The target is a DRBM (double-stranded RNA-binding motif) domain-containing protein from the fungus Erysiphe, and the sequence used here may be just one domain of it. The binding site spans strands and their neighbouring loops, with a helical surface at its edge.

Target sequence: MGVKQGKLRDLCFRRQWALPKYSVAPCYSGFICTLAVAGQEFSGLWAETDEEAKENAAEKALKDLV

The binder is an antibody Fv with a heavy chain (HC) and a light chain (LC), each numbered sequentially.

Starting design: VH: EVKLQESGPGLVAPSQSLSITCTVSGFSLTSYAVNWVRQPPGKGLEWLGMIRTDGSTDYNSALKSRLSISKDNSKSQVFLKMNSLQTDDTARYYCAREKKTDQGRLIDYWGQGTSVTVSS VL: DIELTQSPASLAVSLGQRATISCRASKSLSLFGINFLFWYQQKPGQPPKLLIYLASNRASGVPDRFWGSGSGTDFTLNIHPVEEEDAATYYCQHLYEIPSTFGAGTKLEIK

In silico complex, binder last:
């Protein structure tokens, strides 16, 4: 599990939110991931691997959650 | 300055193989994928395939059995090879840089292309 | 493979008027609300030049008179006002799945 995914999980524990749900899809030459957390959806940057795409979605969520 | 330059044989006999080299400058092949596209004279664009930063490839399904794309990161070169040429493989062949964006990929810089004629 | 159908095949537009070019996909190009459709301009003797990425975003250096719209399967490139240097062939392309495909092109002429 990547660093950003771990940080997002820890945030969910602190806020008593359900754990994030990641959805990864193939997209052309790689993957794009969206995740649902705290009643919101976040789409990460496109990445060449599914794990990297999940990490990008977690990064987006961390930046946008207050 | 980002630049791509294709170099190929010009004229090739039917049933022979095509080899084209794309030499790039102003960016690293470890950071950008490269696509190959061809255009028959007076006709539209046909996607041929691509090579990712890690060297993995994907190809046009109709041409897959005849195509091979490879690269040499240290020489800044990408190679297109196509077997069993026929006259309808006559086209201008382009290489183009694939750039990552926040939400996907785009193809931003193209070479000038190299003309290949398949004729006896 | 996803088929992209462009219409019209050609059009002639007076200077200062609007040109509208359609691209229809045989399958939705939308994934997570993002549309993986791209527009290119190609002038004779030149390689294609990227105009619009992800359906509606202008590439660097592309003037405001070019704009893309649409989602899912139906996409449009608009040029308004049309200028003389806009005489070219315009192609759509998807980067939704492997293999990528292009539309057949739309030739724009200035009356």

All structures and binding effects here are computed rather than measured, and they may be mistaken. Binder residues are labelled HC or LC, and unlabelled residues belong to the target. Each variant is made from, and compared with, the best design so far, called the parent.

At the outset, target Y28 sits among residues from both chains, including HC W47, HC E98 and much of CDR-L3. CDR-H2 meets S29 and E48, CDR-H3 lies along L45 and W46, and CDR-L1 covers A25, C27, I32 and T34.

With HC R to V at position 105, the predicted association with the target improves greatly. The arginine in CDR-H3 rests against W46 alone, whereas valine reaches both W46 and Y28. A compact, nonpolar side chain probably fits between these aromatic rings better than a long, charged one. This variant becomes the parent.

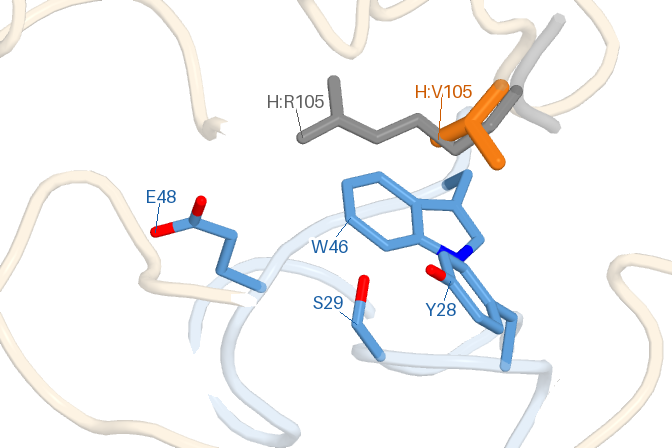
HC R to V at position 105 near Y28, S29, W46 and E48, with the old side chain gray, the new one orange and target residues blue. The close-ups each come from a single predicted structure, whose polar contacts are dashed; only those that persist from model to model count as bonds in the text.

The variant combining HC R to K at position 52 with LC L to W at position 95 will presumably bind far more weakly than the parent. In the parent, HC R52 hydrogen bonds to the S29 backbone and touches E48, while LC L95 lies against Y28. The variant cannot be placed reliably on the target, so its contacts offer no explanation, and neither mutation can be singled out.

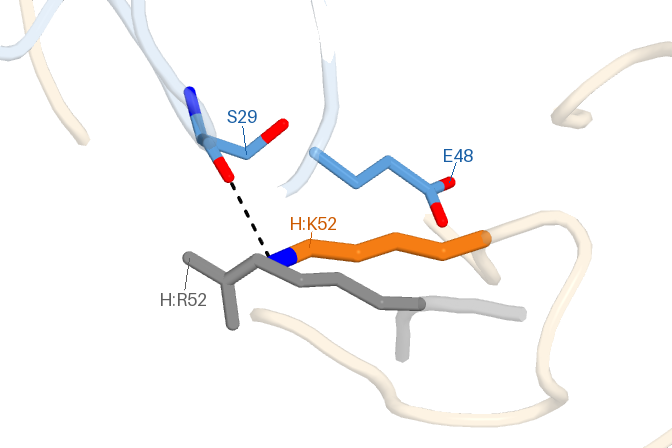
HC R to K at position 52, with target S29 and E48.

Relative to the parent, HC G to R at position 104 weakens the modelled association. Both residues only graze W46, but elsewhere HC K100 leaves W46 and the HC T53 backbone loses its hydrogen bond to E48. Replacing a small, flexible glycine may reshape CDR-H3, at a cost that new contacts from HC Q103 do not repay.

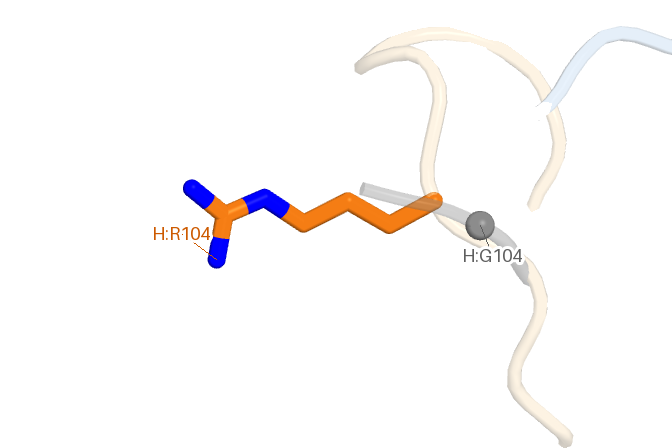
HC G to R at position 104, with the old binder laid onto the new pose.

As a result of HC T to I at position 101, predicted affinity is gained. Threonine merely brushes L45, and isoleucine merely brushes W46, but the adjacent HC D102 now forms a backbone-to-backbone hydrogen bond with W46. Isoleucine favors extended conformations and may help CDR-H3 lie along the target's main chain. The mutation is carried forward.

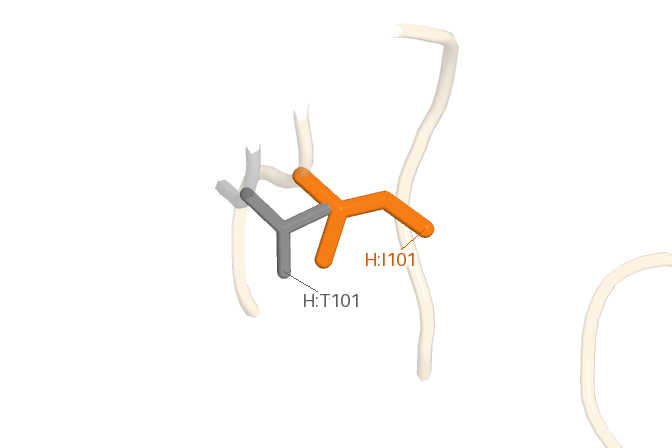
A close view of HC T to I at position 101.

Computed affinity after HC R to N at position 52 and LC S to P at position 100 stands far below the parent's. The shorter asparagine still touches E48 but loses S29. Proline stays against Y28, yet HC W47 loses both its packing and its hydrogen bond there. Either mutation could be responsible for the drop.

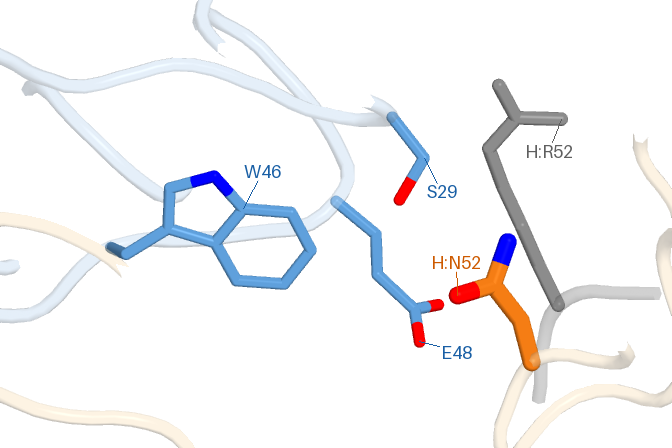
HC R to N at position 52, with target S29, W46 and E48.

With HC T to P at position 53 and LC S to G at position 100, the modelled association seems to deteriorate. HC T53 hydrogen bonds to E48 through both backbone and side chain, while proline, with no amide hydrogen or hydroxyl, can only rest against it. Glycine gives up most of the serine's contact with Y28. Both losses plausibly contribute.

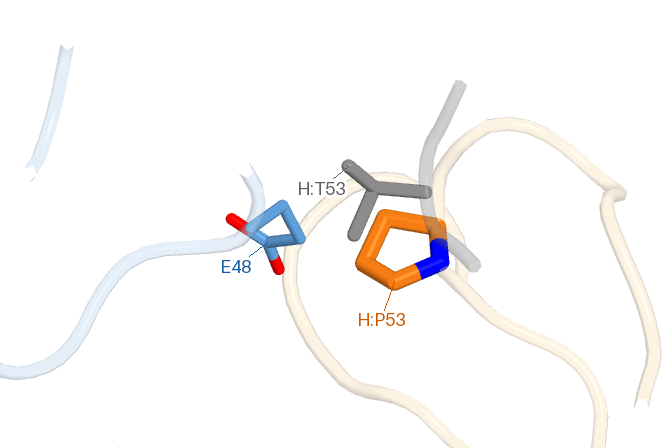
HC T to P at position 53, with target E48.

The HC N to D variant at position 35 is expected to bind on par with the parent. This CDR-H1 residue hydrogen bonds to Y28 in either form, probably because the similarly sized side chains can both accept a bond from the tyrosine hydroxyl. The parent is retained.

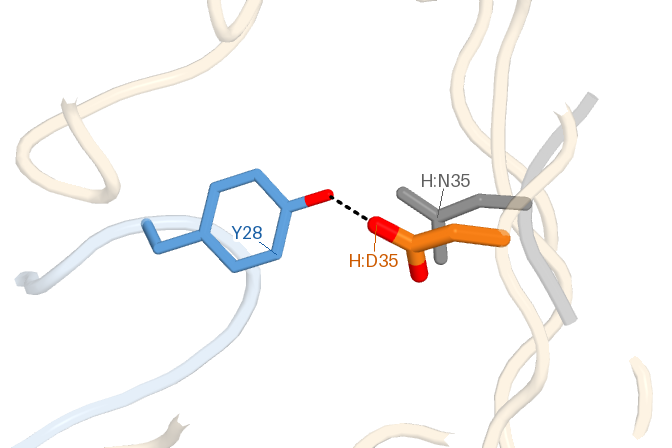
HC N to D at position 35, with target Y28.

Relative to the parent, HC R to Q at position 52 leaves the predicted association about the same. Glutamine packs less against S29 but keeps the hydrogen bond to its backbone and the contact with E48. A positive charge therefore seems dispensable here, even beside an acidic residue. Arginine stays.

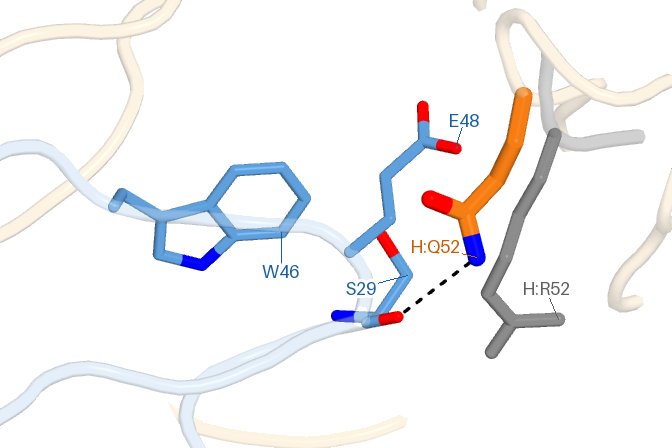
HC R to Q at position 52, with target S29, W46 and E48.

As a result of HC N to V at position 35 and HC D to S at position 54, modelled affinity rises. Valine gives up the hydrogen bond to Y28, and HC E98 forms one instead. In CDR-H2, serine removes a negative charge close to E48 and bonds to that residue through its own backbone. The main-chain bond to W46 also shifts from HC D102 to HC I101. Relief of charge repulsion is a plausible explanation, but the mutations are not tested separately. Both enter the parent.

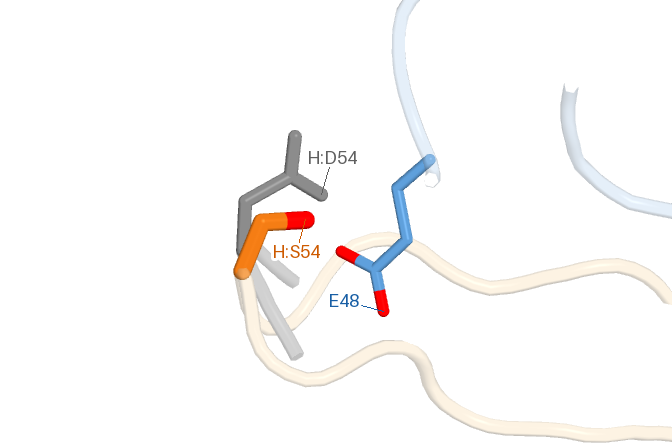
HC D to S at position 54, with target E48.

Predicted affinity after LC S to D at position 100 stands below the parent's. Aspartate packs against Y28 as serine does, so the contacts say little about why. Burying a charge beside the ring may be costly. Since the variants with proline or glycine here also fare poorly, albeit with other mutations, a small, neutral hydroxyl side chain may suit this spot.

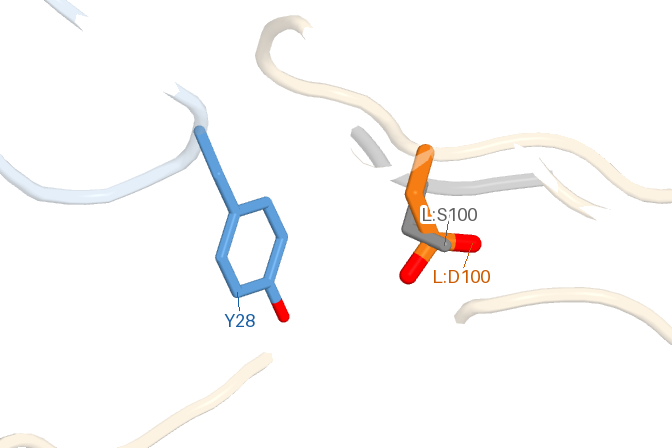
LC S to D at position 100, with target Y28.

With HC D to E at position 102, the computed association seems to hold. In the current parent, the aspartate lies against G44 and forms a salt bridge with K60. Glutamate only skims these residues, S43 and L45, which suggests that the salt bridge adds little. The mutation is not kept.

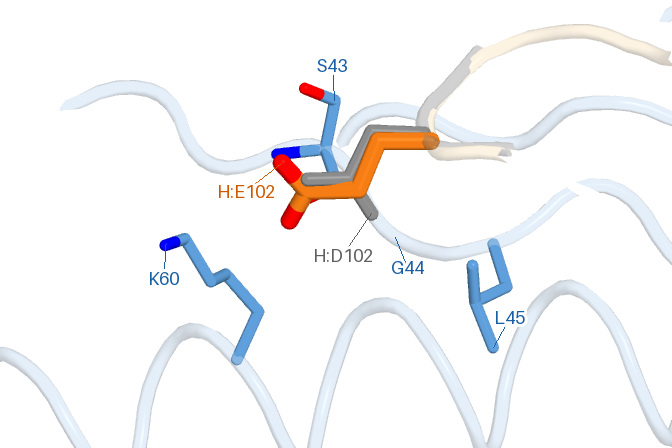
HC D to E at position 102, with target S43, G44, L45 and K60.

The HC D to Y variant at position 102 will presumably bind about as well as the parent. Tyrosine likewise gives up the salt bridge for glancing contacts, and HC Q103 loses its hydrogen bond to S43. Tolerance of such different side chains suggests a largely exposed position. Aspartate remains.

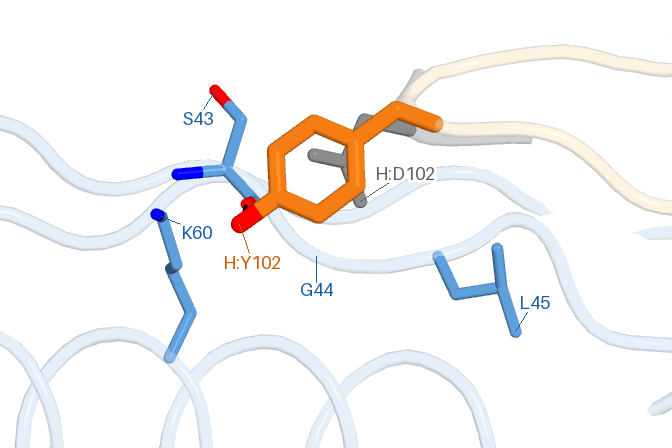
HC D to Y at position 102, with target S43, G44, L45 and K60.

Relative to the parent, HC K to R at position 100 together with LC F to Q at position 36 strengthens the predicted association. Arginine keeps the lysine's packing on W46 and adds salt bridges to E48 and E52, an acidic patch suited to its broad guanidinium group. In CDR-L1, glutamine keeps the contact with C27 but loses I32. The salt bridges are an attractive explanation, though the credit belongs to the pair, and both mutations are carried forward.

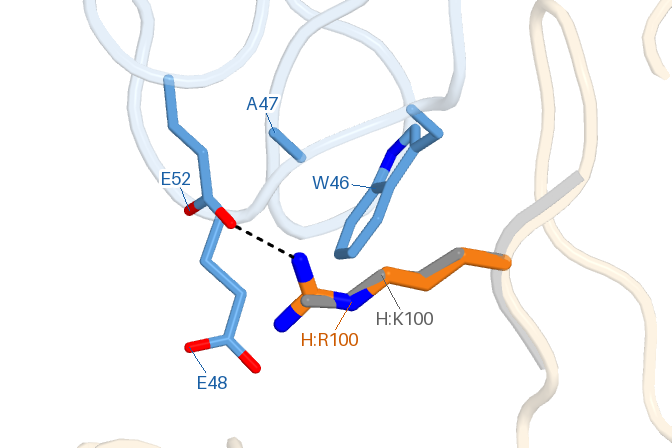
HC K to R at position 100, with target W46, A47, E48 and E52.

As a result of LC L to K at position 95, modelled affinity is neither appreciably gained nor lost. Both side chains lie against Y28, and the hydrocarbon stretch of lysine can probably stand in for leucine. The parent is unchanged.

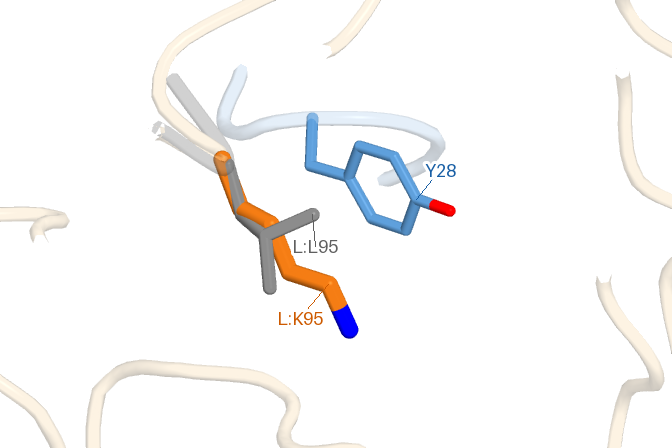
LC L to K at position 95, with target Y28.

Expected affinity after HC R to L at position 100 and LC L to V at position 95 stands far below the parent's. Leucine still packs on W46 but cannot form salt bridges with E48 and E52, and CDR-H2 also loses some of its hold on E48. Valine maintains contact with Y28. The result fits an important role for the acidic patch, although the LC mutation may contribute.

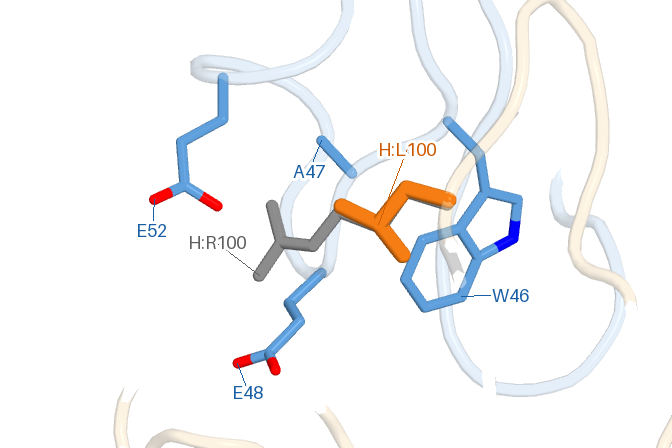
HC R to L at position 100, with target W46, A47, E48 and E52.

With HC G to Y at position 104 and LC Y to L at position 96, the predicted association deteriorates sharply. LC L96 preserves the main-chain hydrogen bond to Y28. The new HC tyrosine packs on I32, which glycine only grazes, but HC R100 loses its salt bridges and HC I101 its bond to W46. As with arginine at this position, bulk may displace CDR-H3, though the effects of the paired mutations cannot be separated.

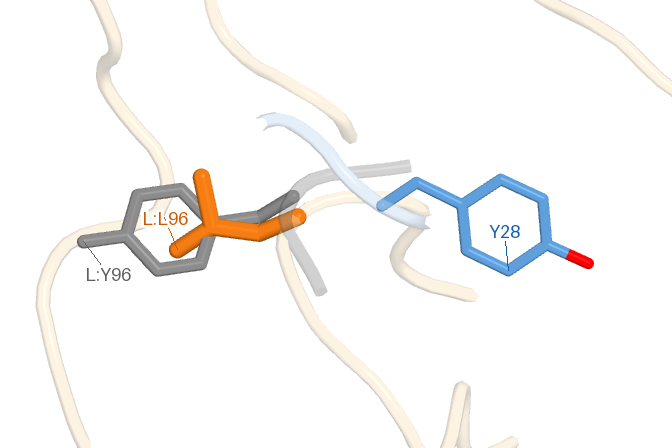
LC Y to L at position 96, with target Y28.

The LC E to D variant at position 97 is predicted to bind on par with the parent. Either acid makes only faint contact with Y28, so shortening the side chain probably matters little. Glutamate is retained.

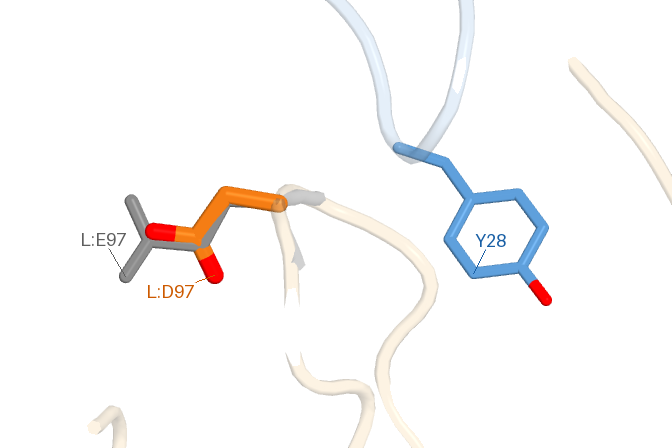
LC E to D at position 97, with target Y28.

Relative to the parent, HC Q to R at position 103 does not notably alter the modelled association. Arginine reproduces the glutamine's packing and hydrogen bonding at S43, along with its main-chain bond to G44. Either long, polar side chain appears to serve, and the parent stays.

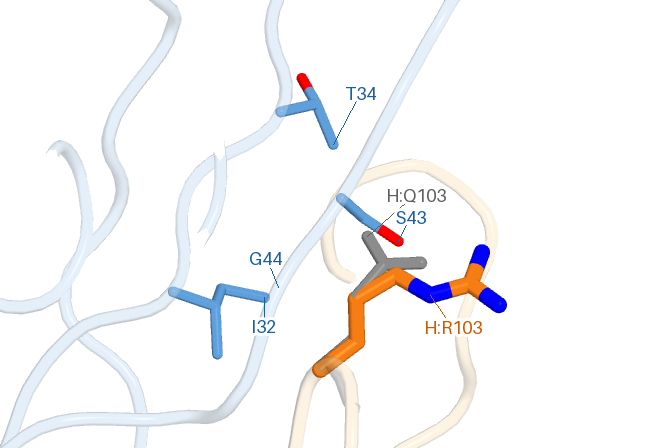
HC Q to R at position 103, with target I32, T34, S43 and G44.

The best design overall carries HC V35, HC S54, HC R100, HC I101, HC V105 and LC Q36. It is predicted to bind far better than the starting design, with a confidently modelled interface.

Final design: VH: EVKLQESGPGLVAPSQSLSITCTVSGFSLTSYAVVWVRQPPGKGLEWLGMIRTSGSTDYNSALKSRLSISKDNSKSQVFLKMNSLQTDDTARYYCAREKRIDQGVLIDYWGQGTSVTVSS VL: DIELTQSPASLAVSLGQRATISCRASKSLSLFGINQLFWYQQKPGQPPKLLIYLASNRASGVPDRFWGSGSGTDFTLNIHPVEEEDAATYYCQHLYEIPSTFGAGTKLEIK

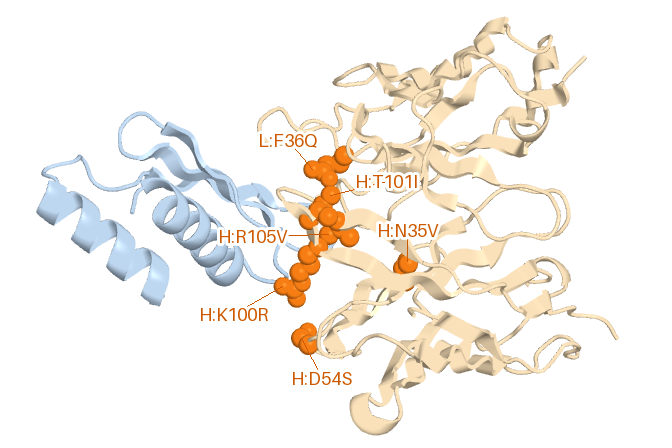
The final complex, with the target pale blue, the binder pale orange and side chains that differ from the start shown as orange spheres.

The predictions favor a binder that encloses Y28 and engages W46 and the acidic patch beside it. A compact hydrophobe at HC 105 contacts both aromatic rings and is the clearest gain from a single mutation. Around Y28, the preferred design keeps hydrogen bonds from HC W47, HC E98 and the LC Y96 backbone, along with a small, neutral serine at LC 100. CDR-L1 adds nonpolar cover over the strands through LC L31 and LC F32.

Near E48 and E52, the models favor arginine at HC 100, a hydrogen-bonding threonine at HC 53 and an uncharged residue at HC 54, though these preferences all come from paired mutations. HC 52 can be arginine or glutamine, both of which reach the S29 backbone. Isoleucine at HC 101 and glycine at HC 104 appear to keep CDR-H3 aligned with the target's main chain, while HC 102, HC 103 and LC 97 tolerate the substitutions tried. The predictions argue against bulk at HC 104, an acid at LC 100 and, less directly, changes that strip away the polar contacts to E48 and E52.